# A helical minibinder against a Tol-Pal-associated thioesterase

Picture a threonine in a surface loop, with an alanine on one side and another threonine and a leucine on the other. That loop marked one edge of our site on the Tol-Pal system-associated acyl-CoA thioesterase from Pseudomonadota. A helix and a stretch of strand supplied most of the rest.

Here is the target: MSAEFKWQVRVYYEDTDAGGVVFYANYLKYMERARTEWLRSVGFEHEQLINEYGLIFAVKNVTIDYKRPGRLDDLLTVTSTLLNHRGASITFQQFIKNNKDELLTQAEVKVACLNATTLKAAPMPEALLSELNKGSQVYEH

And here is the starting binder, 89 residues long: SRRLERFMDALAKAMKKALAEPLEEQREIAGRYIEFFYSIGWSDRIVERLLRHMERFGERLEGEEREKWREFYEFMREAYEEYKRRAAQ

Modelled complex:
Amino acid sequence: MSAEFKWQVRVYYEDTDAGGVVFYANYLKYMERARTEWLRSVGFEHEQLINEYGLIFAVKNVTIDYKRPGRLDDLLTVTSTLLNHRGASITFQQFIKNNKDELLTQAEVKVACLNATTLKAAPMPEALLSELNKGSQVYEH
Amino acid sequence: SRRLERFMDALAKAMKKALAEPLEEQREIAGRYIEFFYSIGWSDRIVERLLRHMERFGERLEGEEREKWREFYEFMREAYEEYKRRAAQ
């Protein structure tokens, strides 16, 4: 596992309903952005994965609990941590908190690594697996 | 944006390899791709943009490959319309 990865997102007018509250579907988008930025931080981008490895990540499962609404102009922090990984999947735990550190949303998100041509399960690159394993080693010391 | 167009081009190149598969498998692959696009949060508008990109990509192909690509493109269109029909219910 990697350590906690944090990504900040500002709630804009386009993200809210008439009452100034974030539409629930947008929390999933914020979480996806955070996972993409985590992937970038360990050396991988979606285009690169396709071109160089023939691989795509897809969401397989989301379990999500909405606790408090996010509101227009809030600065949200998405925290992402690795719960586990396999040869062809990663399970994240993600939290969204506002600027007052109040928990808005928590989720478990399983992503699968797929062959980009057939979209069937395929092993992750060794370099990515190595990065995932480094987090586990470091934490145990 | 320019980065989105490069990503769409990478997808098209990966899909082109599917032309070597039997037509039945190609249709299944097209369906999987439509599901994938919505799973990563793409709107109908962005999926339409991808489909237009695929059409342009096909114009750069020649001969038999161009014809096979056109057929795969139609599988994608069919899968997209089916997805929207299910989502409307």

Every structure and effect I describe was predicted, and none rests on a binding measurement.

At the start, the binder's first helix ran from the target's Glu47 and Ile50 to Ala116 and Thr117, our threonine. Its second helix met the loop from Ala116 to Lys120 and the strand residues Ile56 and Ala58. Each design was made from, and compared with, the best one so far, which I will call the reference.

## R32L and Y33L

With R32L and Y33L, the modelled complex seemed far more loosely bound. The binder's Arg32 had hydrogen-bonded to the target's Thr118 backbone, and its Tyr33 to the Ala116 backbone, while both rested against Leu119. Leucine side chains cannot make such bonds, which may explain why the binder could no longer be placed reliably. Both edits were dropped.

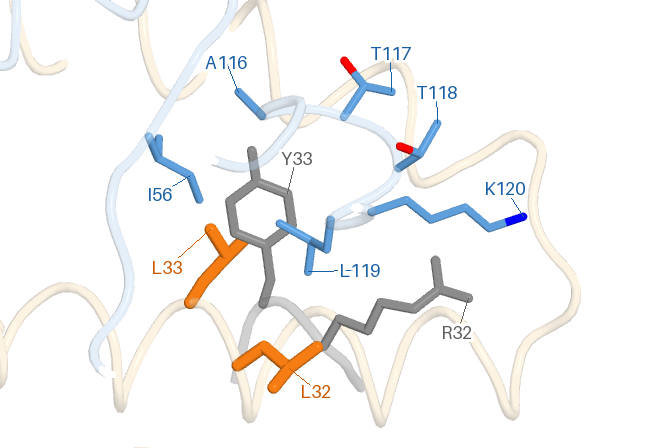
R32L and Y33L near the target's Ala116 to Lys120, with old side chains in gray, new ones in orange and target residues in blue. The close-ups each come from a single predicted structure, whose polar contacts are dashed; the discussion ignores those that don't recur across predictions.

## R6M and I29V

Here was the call for R6M with I29V: predicted binding was down. The binder's Arg6 had formed a salt bridge with the target's Glu47, and its Ile29 had leaned on Thr118. Methionine has no charge and valine has less reach, so either could have mattered. The new pose was uncertain, and the reference stayed.

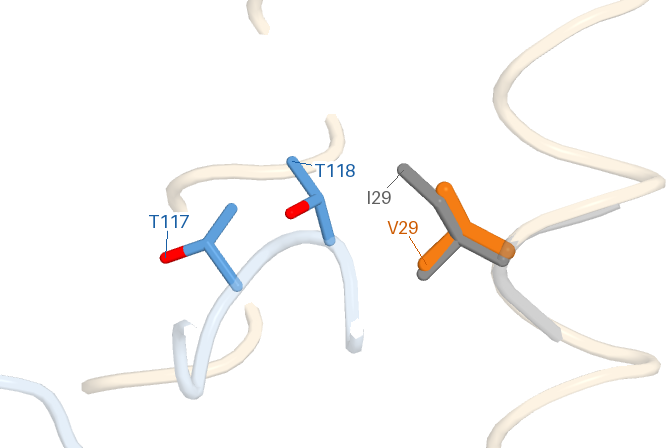
I29V, laid onto the earlier pose, beside the target's Thr117 and Thr118.

## L11I

Assuming the binder acquired L11I, the complex was expected to be about as stable as before. Leucine had sat against the target's Ile50, whereas isoleucine only grazed it. Apparently a snug fit here mattered little. The reference kept leucine.

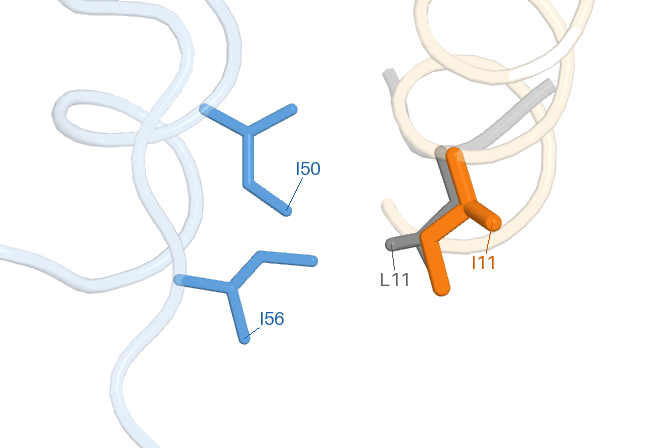
L11I beside the target's Ile50 and Ile56.

## E21L

E21L seemed to enhance predicted affinity. In a binder loop, Glu21 had made no lasting contact, and leucine merely brushed the target's Thr118. Meanwhile, the salt bridge from the binder's Glu25 to the target's Lys120 disappeared. These contacts do not explain the gain, but this design became the reference.

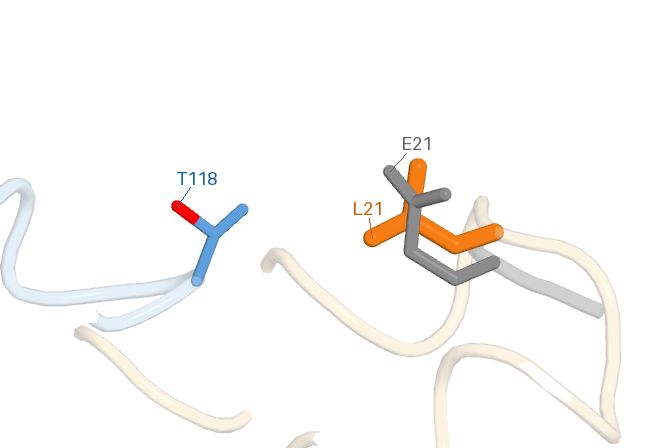
E21L near the target's Thr118.

## A10L and Y33M

With A10L and Y33M, the complex was predicted to be much more loosely bound, and its pose was unreliable. The binder's small Ala10 had lain against the target's Ile50, where leucine might crowd. Methionine at 33 also removed the ring that met Leu119 and the hydroxyl that reached the Ala116 backbone. We cannot divide the blame, and neither edit stayed.

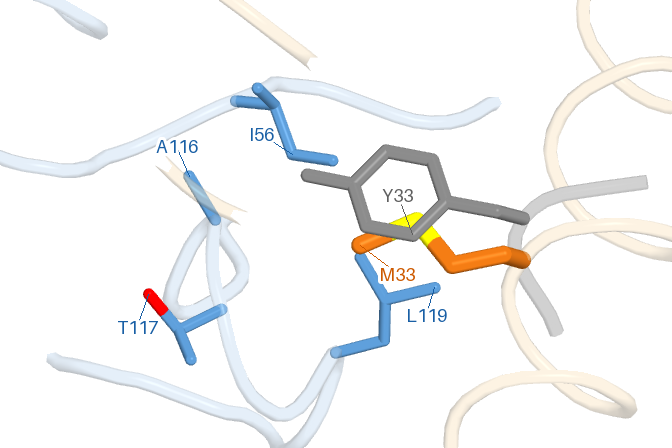
Y33M among the target's Ile56, Ala116, Thr117 and Leu119.

## R32E

For R32E, the computed call was that binding went down. You might have expected glutamate to help, since the binder's Arg32 sat near the target's positively charged Lys120. Yet no salt bridge formed. Glutamate kept the Leu119 contact but lost both the Lys120 contact and the bond to the Thr118 backbone. Those losses perhaps outweighed a new contact between the binder's Phe7 and the target's Glu47. Arginine stayed.

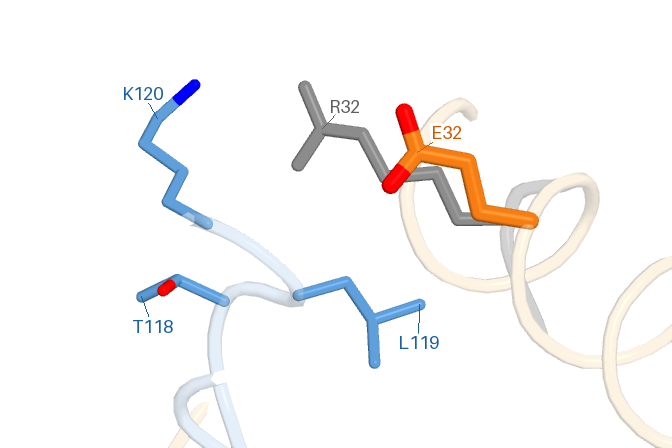
R32E beside the target's Thr118, Leu119 and Lys120.

## A10V and L11V

Given A10V and L11V, the predicted complex was roughly as stable as the reference. The binder's Val10 still met the target's Ile50 and now reached Asn51, while Val11 nearly let go of Ile50. The binder's Phe7 also gained a backbone hydrogen bond with Glu47. Gains and losses may have cancelled, and the pair was not adopted.

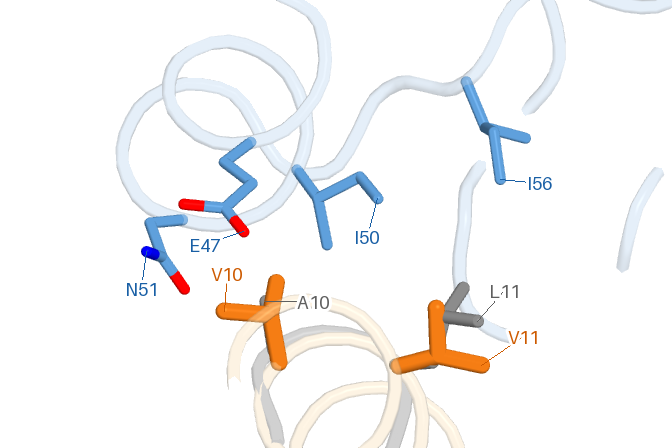
A10V and L11V near the target's Glu47, Ile50, Asn51 and Ile56.

## Y33K

Y33K seemed to diminish predicted affinity sharply, leaving no dependable pose. Here the binder's Tyr33 changed alone. Lysine can donate a hydrogen bond, but it is flexible and charged. I infer that this spot suited a rigid ring that could cover the target's Leu119 while holding a hydroxyl to the Ala116 backbone. Tyrosine was retained.

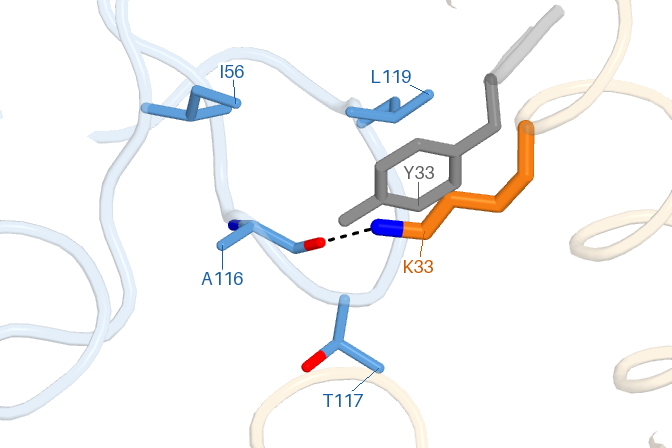
Y33K among the target's Ile56, Ala116, Thr117 and Leu119.

## R32Y, F36V and S43D

With R32Y, F36V and S43D, the modelled complex seemed more tightly bound. The binder's Tyr32 kept contact with the target's Leu119, giving up the Thr118 bond but also the charge clash with Lys120. Phe36 had spanned the target's Ile56, Ala58 and Leu119, whereas valine met only Ala58. Asp43 just reached the target's Lys29, where serine had made no lasting contact.

Elsewhere, the binder's Ile29 gained Leu119, and its Ser39 settled against the target's Val59, hydrogen-bonding to the backbone. Perhaps the smaller residue at 36 let the helix approach the strand, though no edit was isolated. All three entered the reference.

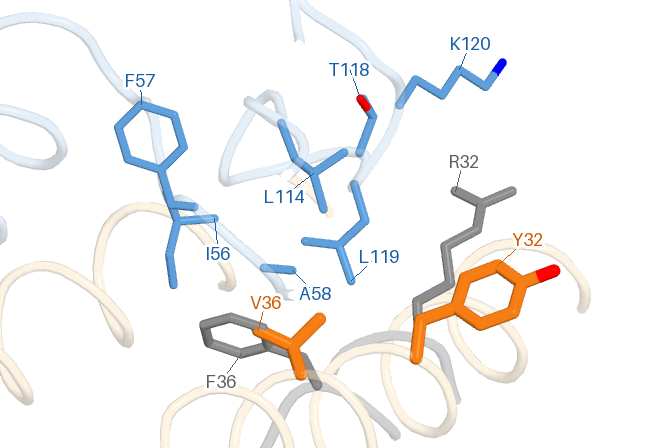
F36V and R32Y near the target's Ile56, Ala58, Leu114 and Leu119.

## K17Y, A18T and I29H

The prediction for K17Y, A18T and I29H was that binding fell steeply. The binder's Lys17 had rested on the target's Thr117, with Ala18 at the edge of contact, and Ile29 had covered Thr118 and Leu119. Added bulk or polarity may have disturbed this fit against the loop, but the pose was too uncertain to tell. The reference stood.

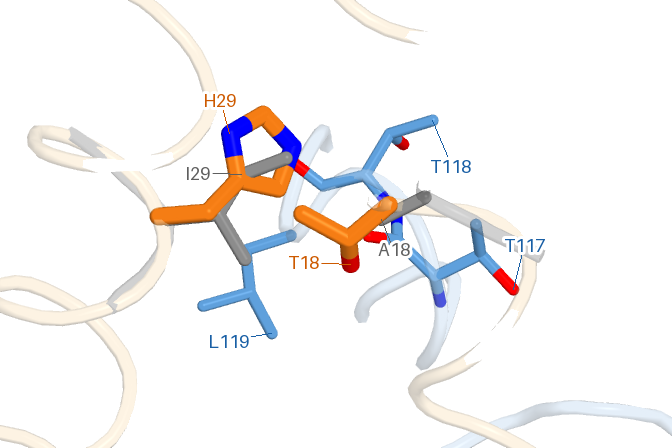
I29H and A18T, laid onto the earlier pose, beside the target's Thr117, Thr118 and Leu119.

## K17Y and S39Y

Assuming the binder took on K17Y and S39Y, the complex was expected to be far less stable. Lys17 had touched the target's Thr117, and Ser39 had sat close enough to bond with the Val59 backbone. A tyrosine ring might not fit there, although K17Y could also have been responsible. No trustworthy pose emerged, and both edits were discarded.

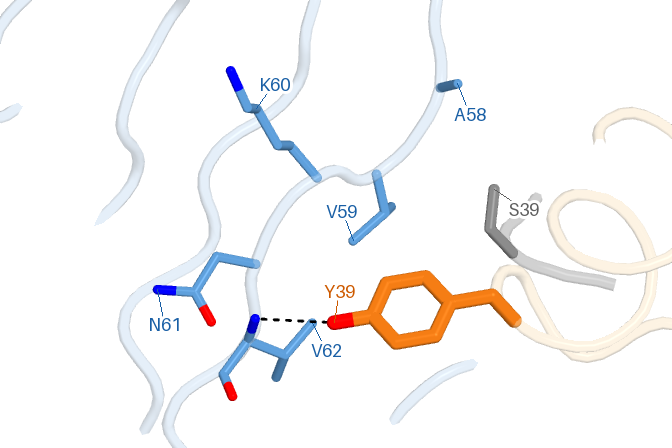
S39Y beside the target's strand from Ala58 to Val62.

## L21K, R27K and V36F

L21K, R27K and V36F together seemed to diminish predicted affinity greatly, and the binder's placement became doubtful. Its Leu21 had only skimmed the target's Thr118, Arg27 had made no lasting contact, and Val36 had met Ala58. Phenylalanine had been accommodated at 36 originally, so any crowding would reflect the changed surroundings. Losing Leu21 may also have hurt. None was kept.

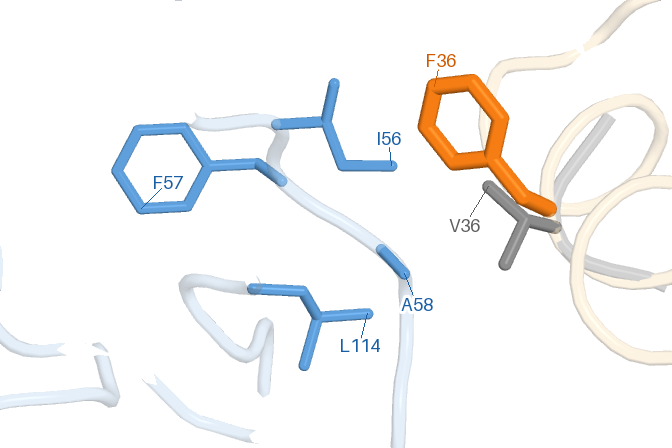
V36F near the target's Ile56, Phe57, Ala58 and Leu114.

## R6Y, L11W and I29S

With R6Y, L11W and I29S, the computed complex seemed far more loosely bound and had no settled pose. These edits removed the charge that paired with the target's Glu47, put a large ring where leucine had met Ile50, and shrank the side chain covering Thr118 and Leu119. Any of them could have been costly, and the reference was unchanged.

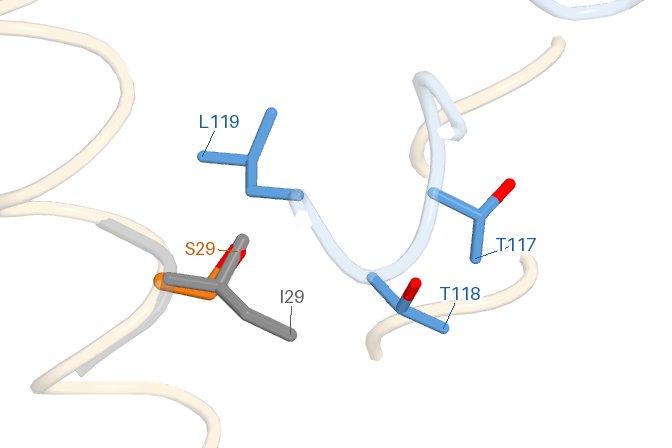
I29S, laid onto the earlier pose, beside the target's Thr117, Thr118 and Leu119.

## A18S and L50M

Here was the call for A18S with L50M: predicted binding was up. The binder's Ala18 had scarcely reached the target's Thr117, but serine hydrogen-bonded to its backbone. Position 50, in the binder's third helix, made no lasting target contact as either residue. The new bond was the likelier cause, though an indirect effect of methionine remained possible. Both were carried forward.

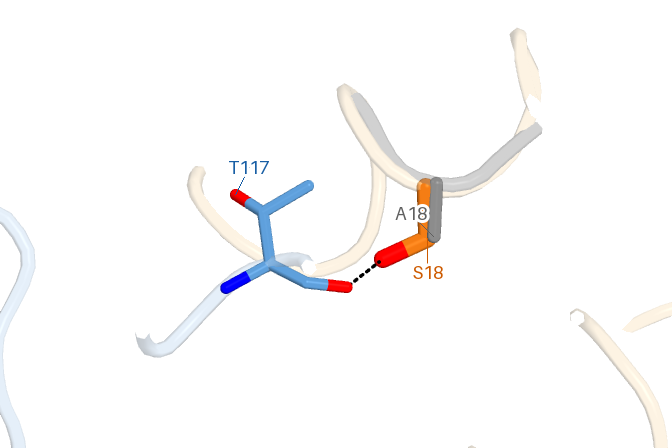
A18S beside the target's Thr117.

## S18N and I29Y

Once the binder acquired S18N and I29Y, the complex was expected to be more stable. Asn18 preserved the bond to the target's Thr117 backbone. Tyr29 covered Thr118 and Leu119 as isoleucine had, and added a bond to the Thr118 backbone.

The neighbors shifted too. The binder's Tyr33 gained a bond to the Thr117 backbone, Phe7 reached the target's Ile56, and Val36 traded Ala58 for Leu119, while Tyr32 left Leu114 and Leu119. Fuller pairing with the loop's backbone plausibly drove the gain, and this design became the reference.

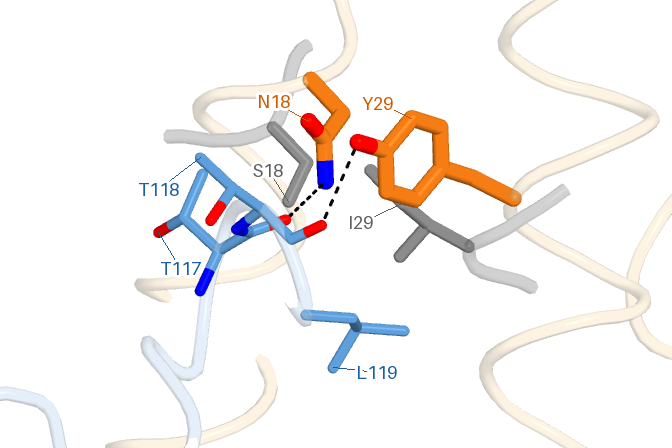
I29Y and S18N beside the target's Thr117, Thr118 and Leu119.

## A14P and Y29I

A14P with Y29I seemed to diminish predicted affinity severely. The binder's Pro14 kept alanine's contact with the target's Ala116 and its backbone bond to Thr117, and now leaned on Thr117 too. Isoleucine at 29 still touched Thr118 but lost the backbone bond and Leu119, and the binder's Phe7 left Ile56. Since isoleucine had served in earlier references, proline straining the helix may well have contributed. Both edits were rejected.

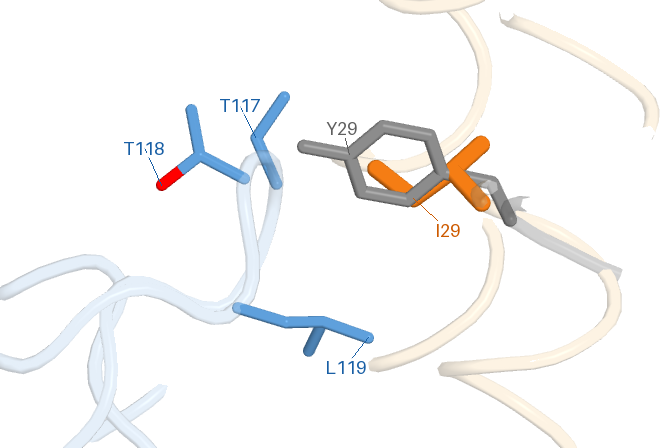
Y29I beside the target's Thr117, Thr118 and Leu119.

## F7T

With F7T, the modelled complex seemed much more loosely bound. The binder's Phe7 had spread across the target's His46, Glu47, Ile50 and Ile56, whereas threonine only brushed Glu47 and Ile50. A small polar side chain probably left this patch uncovered. The reference kept phenylalanine.

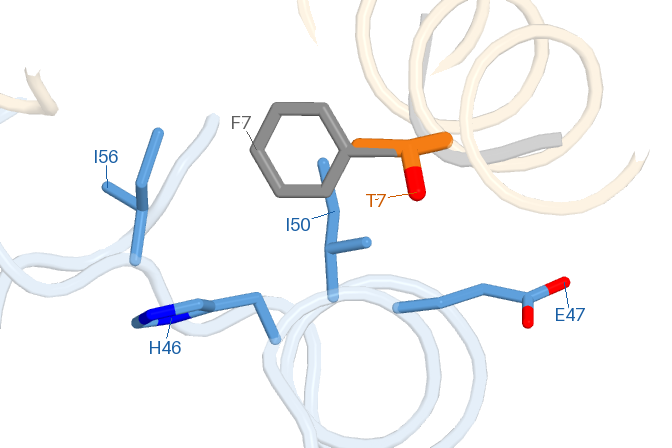
F7T among the target's His46, Glu47, Ile50 and Ile56.

## What this target wants from a binder

The best design overall was the one made by S18N and I29Y: SRRLERFMDALAKAMKKNLALPLEEQREYAGYYIEVFYSIGWDDRIVERMLRHMERFGERLEGEEREKWREFYEFMREAYEEYKRRAAQ

Relative to the start, it carried A18N, E21L, I29Y, R32Y, F36V, S43D and L50M. It was predicted to bind far better, and its interface was modelled with confidence.

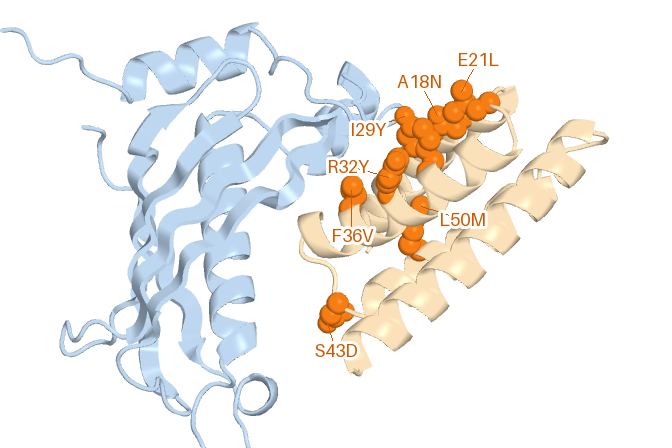
The final complex, with the target in pale blue, the binder in pale orange and side chains that differ from the start as orange spheres.

So what did the predictions favor? At the target's loop from Ala116 to Leu119, they favored side chains that bonded to the backbone while covering the nonpolar surface. That meant tyrosine at binder positions 33 and 29, and serine or asparagine at 18, with Ala14 sitting close. Leucine at 21 helped for reasons the contacts left unclear.

At the target's helix, they favored a large nonpolar ring at binder position 7, with modest aliphatic residues at 10 and 11 against Ile50. Along the strand, the best design used compact Val36 and Ser39, with Ile40 against the target's Ala58. Its Arg6 and Asp43 formed salt bridges with the target's Glu47 and Lys29, though neither was tested alone.

The clearest things to avoid were threonine at binder position 7, lysine at 33 and, less severely, glutamate at 32. Proline at 14 and large rings at 11, 17, 39 or a restored 36 fared poorly only alongside other edits, so treat those as cautions. Above all, the predictions favored keeping both Phe7 on the target's helix and Tyr33 on its loop.